This site sets a mixed chemical problem. Oily side chains lie along a strand and a helix, and around them sit lysines, arginines, aspartates and glutamates. A binder has to cover the oil with well-sized nonpolar groups and also meet each charge with its opposite. The target is a nucleotidyltransferase domain-containing protein from Thermodesulfobacteriota, and the binder is a nanobody. Everything here is computed, not measured: both the structures and the verdicts on binding come from modelled complexes.

Target sequence: MKNIEMLKKEIVKRLRPVDPKSVILFGSHAYGKPDGESDIDLYVVTKDDFIPQNYHEKRKIVRRISRSLMDLRLKVSLDLMVHTSPMNKKFYALRSSFAKEIQEKGIRLL

Starting nanobody: QVKLEESGGGLVQAGGSLRLSCAASERKVSSPSKAWFRQAPGAEREFVAVIGRRRRRPYYADSVKGRFTISRDNAKVTVYLQMNNLKREDTAVYFCAVEAGGILGVGEEGFDYWGQGTQVTVSS

Residues are numbered sequentially along each chain as shown, not by an antibody scheme. The starting nanobody is the first baseline. Its model doesn't settle on how it sits against the target, so its contacts can't be read. Each variant is compared with the baseline of the moment and replaces it only if it is predicted to do better.

## L104→F/G110→E

Both mutations fall in CDR3, the nanobody's long third loop. One swaps a nonpolar side chain for an aromatic one, and the other puts an acid where there was no side chain at all. What the old residues touched is unknown. Could an added ring and an added negative charge help this loop find a place on the target?

The model shows a predicted gain, and this variant becomes the baseline. The backbone of F104 now pairs with the backbone of the target's L80, while its ring rests against F98. E110 hydrogen-bonds to K58 through its own backbone, makes another hydrogen bond to H83, and lies against M87. An aromatic group near F98 and an acid near basic residues both make chemical sense, but the two arrived together, so neither can claim the credit.

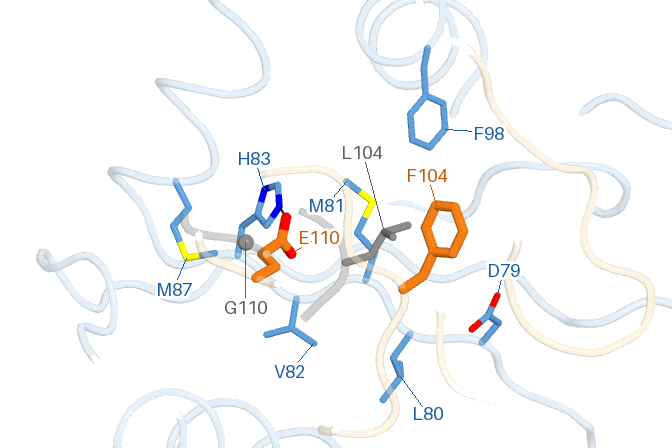
L104→F/G110→E in close-up, with target residues L80, H83, M87 and F98 among those drawn; the old side chains are gray, the new ones orange and the target's blue. Here and below, any dashes link polar atoms that lie close in one sampled model; only those that persist from model to model count as bonds in the text.

## G101→W

G101, also in CDR3, only grazes the target's Y55, K58 and V62. With no side chain, it leaves room for something larger. Would the biggest aromatic side chain make good use of that room?

The modelled interface deteriorates, and the baseline stays. W101 lies against R59, but the light contacts with Y55, K58 and V62 are not kept. Elsewhere, the binder's R53 ends up close to the target's R73, and like charges repel. Size may be part of the trouble: tryptophan could be too bulky for this spot.

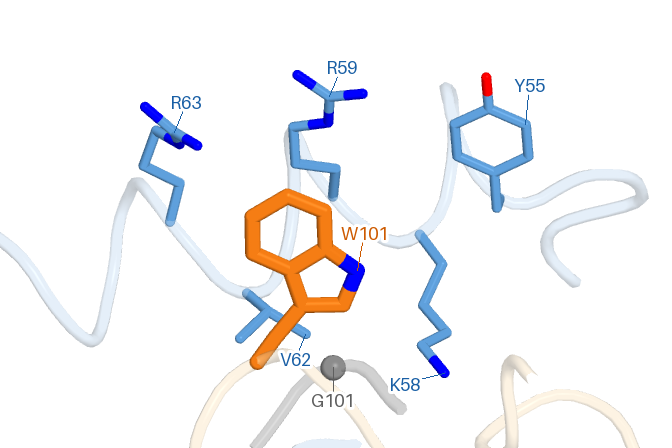
G101→W in close-up, with target residues Y55, K58, R59, V62 and R63.

## I103→W

Two positions along, I103 nestles between the target's V62 and L80, an oily side chain among oily neighbors. Tryptophan offers more nonpolar surface. Does more surface mean more binding here?

Computed binding goes down sharply, and the baseline is unchanged. The model no longer settles on a placement, so there are no new contacts to read. One plausible reason is that the space filled by isoleucine has no room for a side chain as large as tryptophan.

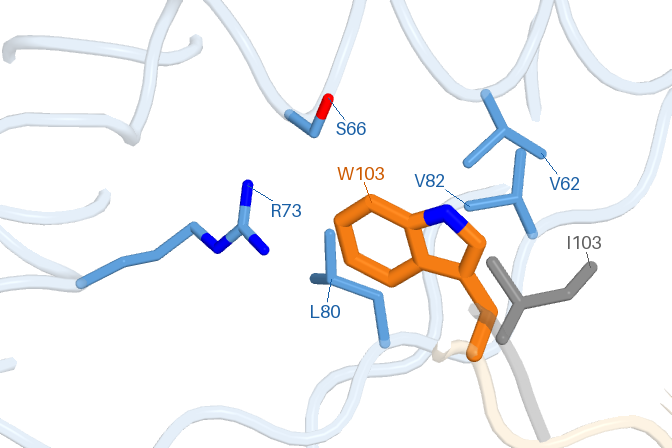
I103→W in close-up, with target residues V62, S66, R73, L80 and V82.

## F104→W/E109→M

In the baseline, F104 rests on the target's F98 and its backbone pairs with L80. E109 lies against I51 and M87 and forms a salt bridge with K90. This variant enlarges the ring at 104 and exchanges the acid at 109 for a nonpolar side chain of similar length. Can the loop trade charge for oil here?

This variant is less likely to bind, by the model, and the baseline carries on. The predicted placement becomes uncertain, so the new contacts can't be read. Methionine has no charge to offer K90, which may account for some of the loss, but the larger ring came in with it and the two effects can't be separated.

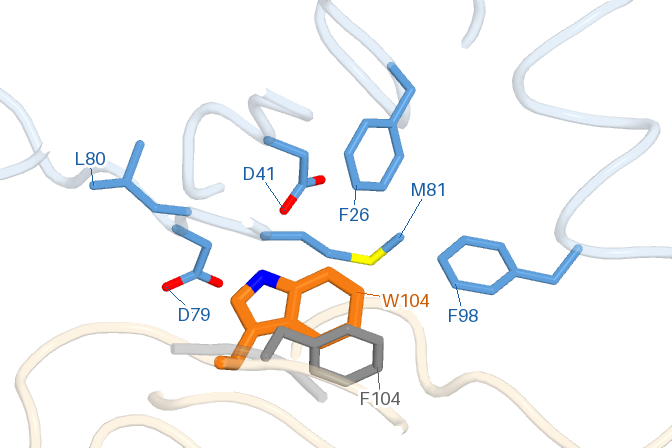
F104→W in close-up, with target residues including L80, M81 and F98.

## V106→A

V106 sits further along CDR3, against two aromatic residues of the target, F91 and F98. Alanine is still nonpolar but smaller. How much do a couple of methyl groups matter?

A great deal, it seems: there is a large predicted loss, and the baseline holds. The model finds no settled pose for the variant. The likely reason is size, since alanine has less surface to set against the two phenylalanines.

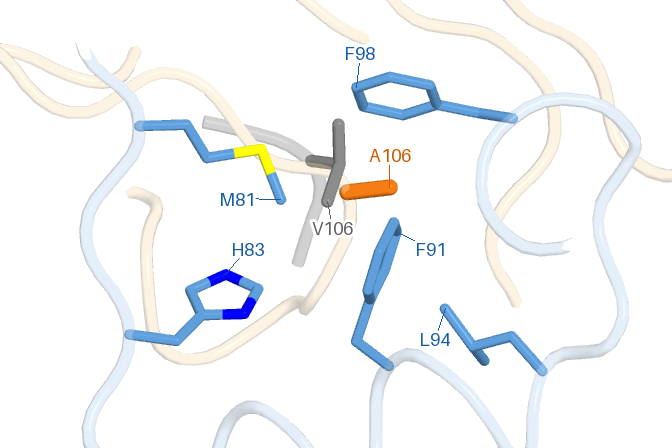
V106→A in close-up, with target residues M81, H83, F91, L94 and F98.

## R54→M/E99→D

R54, in the second loop (CDR2), is only in slight contact with the target's D39. E99, at the start of CDR3, forms a salt bridge with K58. The first mutation removes a positive charge; the second keeps the negative charge but shortens the side chain that carries it. Is a charge of the right sign enough, even on a shorter arm?

The modelled interface deteriorates badly, and the baseline stays in place. No reliable contacts can be read from the variant. Aspartate may be too short to keep hold of K58, but the lost arginine could matter as well, and this pair can't tell them apart.

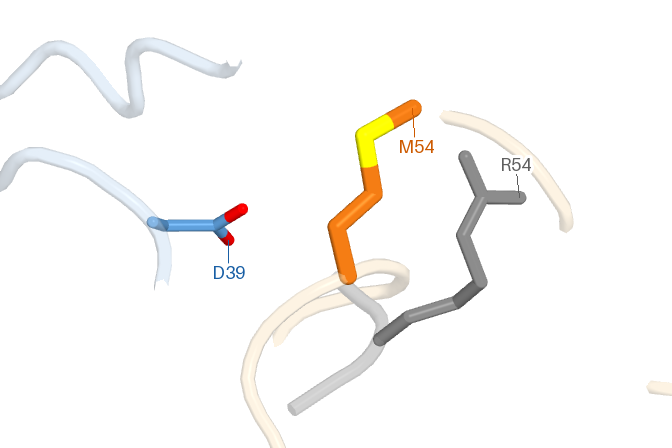
R54→M in close-up, the variant laid onto the earlier design's pose, with target residue D39.

## D112→Y

Near the end of CDR3, D112 touches the target's Y55 and forms a salt bridge with K58. Tyrosine could offer Y55 a ring, but it carries no negative charge. Which matters more at this position, the ring or the charge?

By the model, the charge: computed binding goes down by a wide margin, and the baseline is kept. The variant's pose is too uncertain to show what Y112 does. Losing the acid that faces K58 is the simplest explanation.

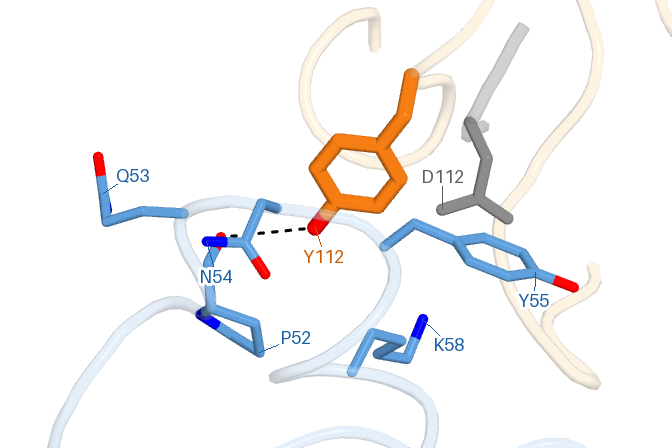
D112→Y in close-up, with target residues P52, Q53, N54, Y55 and K58.

## G101→L

Back at position 101, the baseline still has glycine, grazing Y55, K58 and V62. Leucine is nonpolar like tryptophan but much smaller, and it has no ring. Does the spot respond differently to a mid-sized side chain?

It does, with a large predicted gain, and this variant becomes the new baseline. L101 reaches Y55, K58, R59 and V62 together. Its neighbors move in too: E99 now lies along K58, and A100 touches Y55. Leucine probably fills the gap that glycine leaves without tryptophan's bulk.

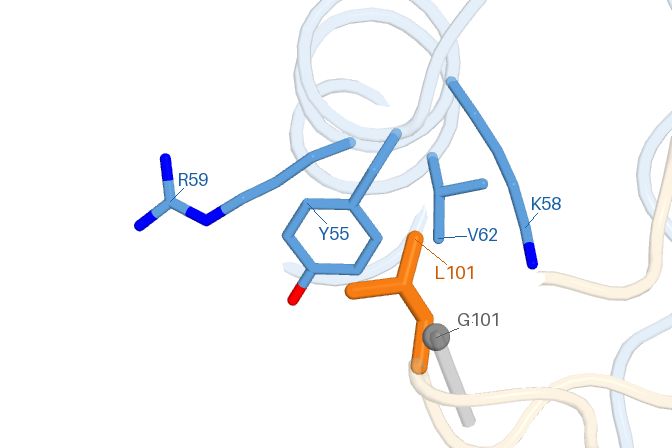
G101→L in close-up, with target residues Y55, K58, R59 and V62.

## V106→T

V106 still rests against F91 and F98. Threonine is almost the same size as valine but carries a hydroxyl group. Can this spot between two aromatic residues accept some polarity if the bulk is kept?

Computed binding is practically unchanged, so the baseline remains. T106 keeps F98 but loses F91, and A100 no longer touches Y55. Taken with the drop for alanine, this suggests that size counts for more than a purely nonpolar surface here.

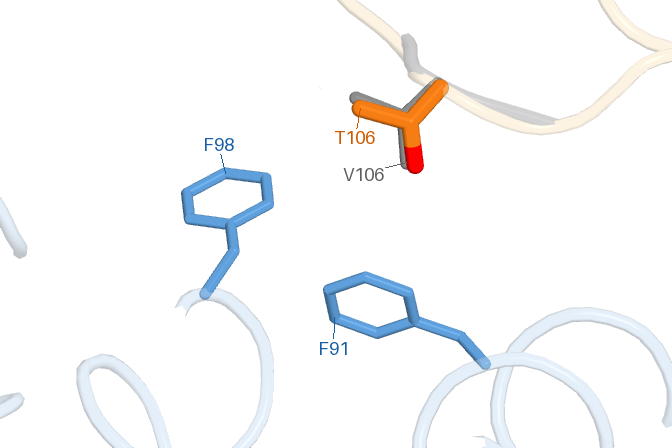
V106→T in close-up, with target residues F91 and F98.

## I103→P

In the current baseline, I103 touches K58 as well as V62 and L80. Proline is nonpolar too, but more compact. Will it do the same job?

The variant is much less likely to bind, by the model, and the baseline doesn't change. Its placement is unresolved, so the contacts can't explain the drop directly. Proline may simply be too small to fill isoleucine's place.

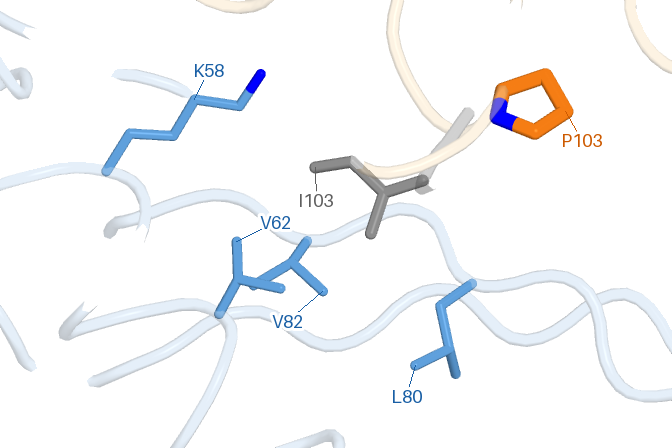
I103→P in close-up, the variant laid onto the earlier design's pose, with target residues K58, V62, L80 and V82.

## G107→L

G107, next to V106, makes no steady contact with the target. Leucine would give this part of the loop a nonpolar side chain. Is there anything nearby for it to touch?

There is, and the modelled interface improves, making this variant the baseline. L107 settles against H83, M87 and F91. F104 now also reaches M81, and R56 in CDR2 lies against F26. Two contacts go: E99 no longer lies along K58, though their salt bridge remains, and E109 leaves M87. The gain probably comes from nonpolar surface covering M87 and F91.

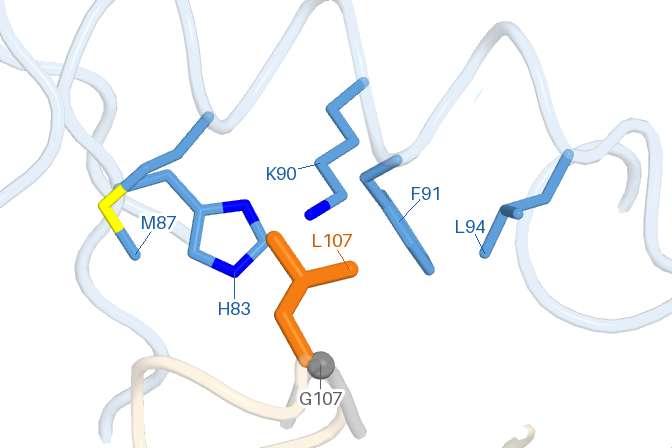
G107→L in close-up, with target residues H83, M87, K90, F91 and L94.

## I103→P on the new baseline

With L107 in place, I103 rests against V62 and L80. The loop now has an extra nonpolar anchor. Is that enough for it to tolerate proline?

It isn't, by the model: there is again a large predicted loss, and the baseline stands. This time the contacts can be read. P103 touches D79 and L80 but misses V62. L101 loses V62 as well, A100 leaves Y55, and R56 leaves F26. The smaller side chain may leave V62 poorly covered.

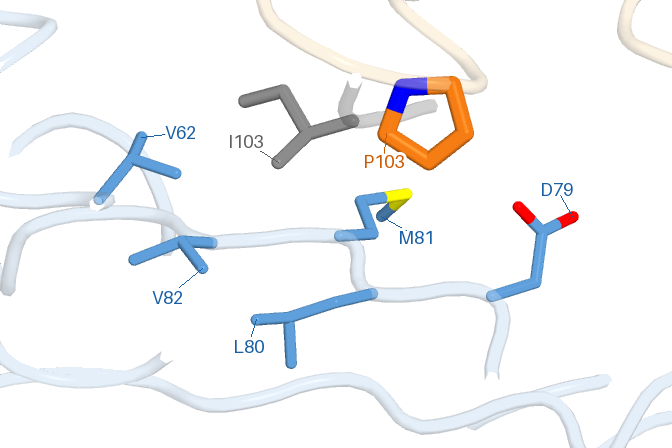
I103→P in close-up, with target residues V62, D79, L80, M81 and V82.

## I103→P/V106→T

The same proline now comes with threonine at 106, where valine touches F91 and F98. Could a second mutation nearby let the loop adjust?

Computed binding falls heavily, and the baseline is retained. P103 lies against D79, L80 and M81, again without V62, and T106 keeps only F98. L107 gains L94, but L101 loses V62, R56 loses F26, and the salt bridge between E99 and K58 disappears. Threonine alone made little difference on an earlier baseline, so proline is the likelier cause.

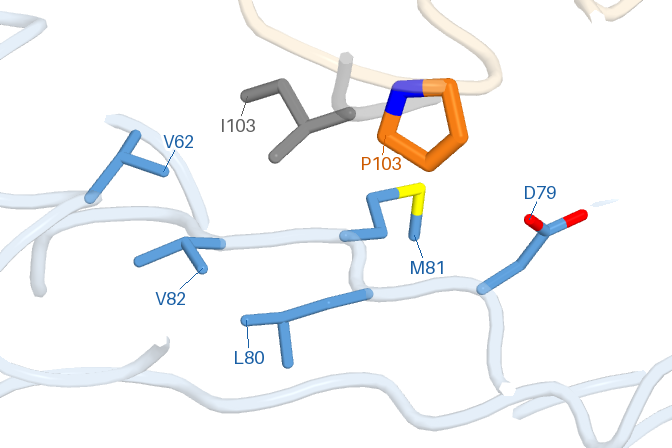
I103→P in close-up, from the variant that also carries V106→T, with target residues V62, D79, L80, M81 and V82.

## F104→L

F104 touches M81 and F98, and its backbone pairs with L80. This mutation brings back the leucine of the starting nanobody, now in a loop that has changed around it. Is the ring still needed?

Apparently not: predicted binding is about level, and the baseline stays. L104 keeps the backbone pairing and both side-chain contacts. R54 gains a hydrogen bond to S77, while R56 lets go of F26. Leucine seems to be large and nonpolar enough for this spot.

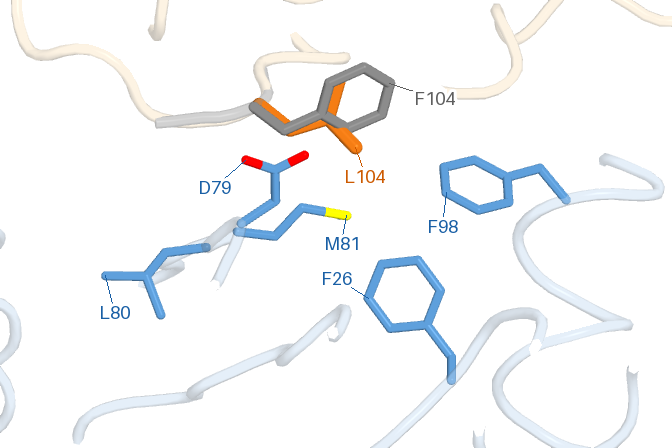
F104→L in close-up, with target residues F26, D79, L80, M81 and F98.

## S33→A/F104→L

S33, in the first loop (CDR1), has no steady contact with the target. Here it loses its hydroxyl group while F104→L is made again. Does a residue away from the contacts still influence the result?

The model sees no real difference, and the baseline is kept. A33 makes no steady contact either, and L104 holds the same partners as phenylalanine. R55 loses its salt bridge with E37 and R56 loses F26, yet the overall verdict hardly moves; the contacts don't explain why.

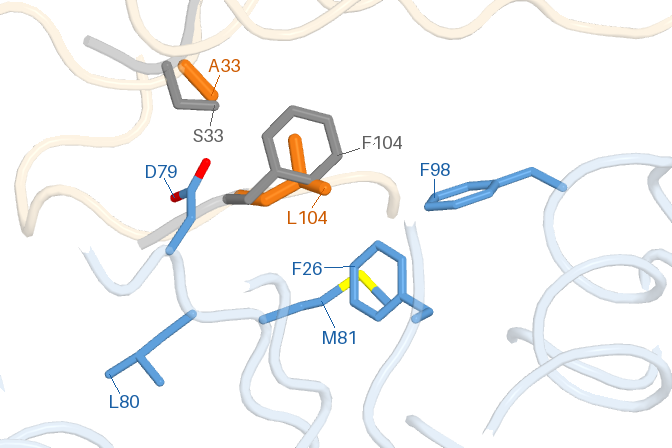
S33→A/F104→L in close-up, with target residues F26, D79, L80, M81 and F98.

## S33→A/I103→P

The same CDR1 mutation is now joined to proline at 103, where isoleucine covers V62 and L80. Does the pairing change the picture for either one?

The modelled interface deteriorates severely, and the baseline remains. P103 touches D79 and L80, not V62. L101 also loses V62, F104 gives up its backbone pairing with L80, and D112 leaves Y55, though R54 gains a hydrogen bond to S77. Since S33→A did little alongside F104→L, proline is again the likelier cause.

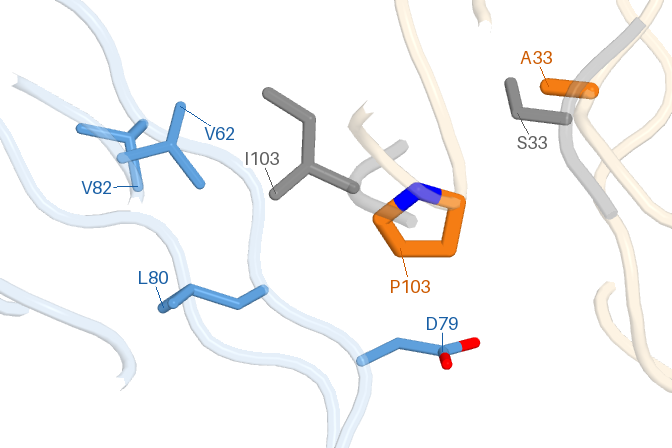
S33→A/I103→P in close-up, with target residues V62, D79, L80 and V82.

## Y59→F

Y59, at the end of CDR2, rests against the target's F98. Phenylalanine keeps the ring and drops the hydroxyl group. Does that group earn its place?

Computed binding barely shifts, so the baseline holds. F59 still lies against F98, and R55 picks up a salt bridge with D35. The ring is probably the part that matters to F98.

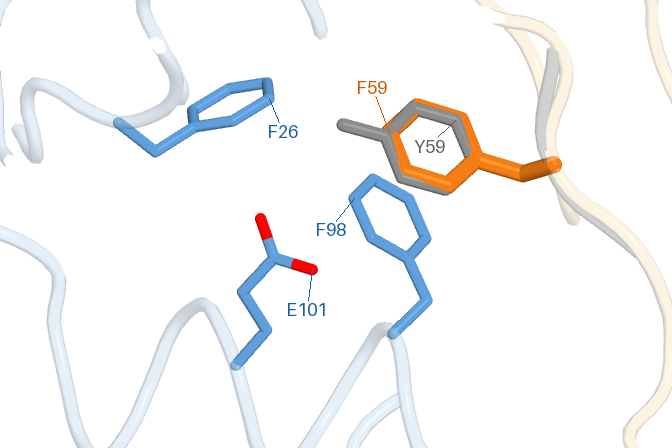
Y59→F in close-up, with target residues F26, F98 and E101.

## A100→G

A100 touches Y55 with its single methyl group. Glycine removes even that. Can so small a contact be missed?

Hardly, by the model: predicted binding stays level, and the baseline is unchanged. G100 only skims Y55 and K58. The methyl group is so small that its contribution may be minor.

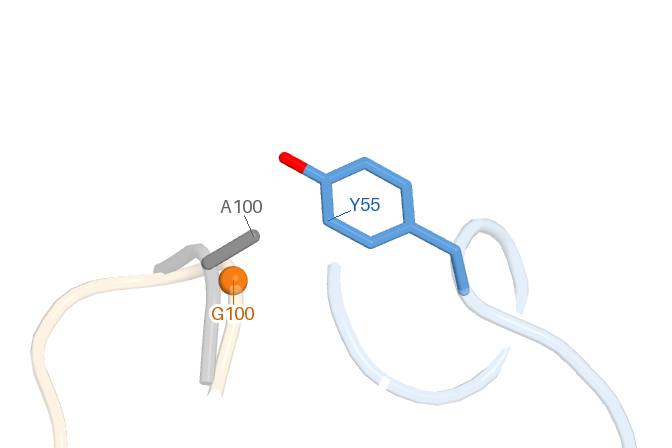
A100→G in close-up, with target residue Y55.

## What this target wants

The overall best is therefore the baseline set by G107→L, which also carries L104→F, G110→E and G101→L. It has a large predicted gain over the starting nanobody, and its modelled pose is now a confident one.

Best design: QVKLEESGGGLVQAGGSLRLSCAASERKVSSPSKAWFRQAPGAEREFVAVIGRRRRRPYYADSVKGRFTISRDNAKVTVYLQMNNLKREDTAVYFCAVEALGIFGVLEEEFDYWGQGTQVTVSS

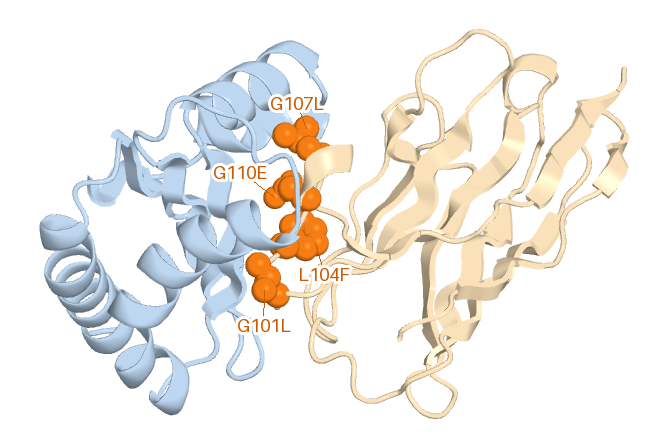
The whole final complex, target in pale blue and binder in pale orange, with the side chains that differ from the start shown as orange spheres.

The predictions favor a CDR3 that supplies nonpolar side chains of the right size. Position 103 wants isoleucine, to cover V62 and L80; avoid tryptophan and proline there. Position 101 wants leucine, not glycine or tryptophan, to cover Y55, K58, R59 and V62. At 106, valine or threonine suits F91 and F98, while alanine is too little. Leucine at 107 adds cover over H83, M87 and F91. Position 104 accepts phenylalanine or leucine; tryptophan is doubtful, having been tried only together with the loss of E109.

The target's basic residues want acids. D112 faces K58, and replacing it with tyrosine is predicted to cost a lot. E99 also pairs with K58, and E109 with K90. Keeping both is sensible, although each was changed only alongside another residue. E110, near K58 and H83, arrived with F104, so its own share is unknown.

On the other side, the CDR2 arginines R53, R55, R56 and R57 form salt bridges with the target's acids, among them E37, D41, D79 and E101. Keep them positive, with the caution that no variant tested these four. D62 hydrogen-bonds to S97 and is untested too. Y59 needs its ring more than its hydroxyl group, and A100 and S33 appear to leave some freedom.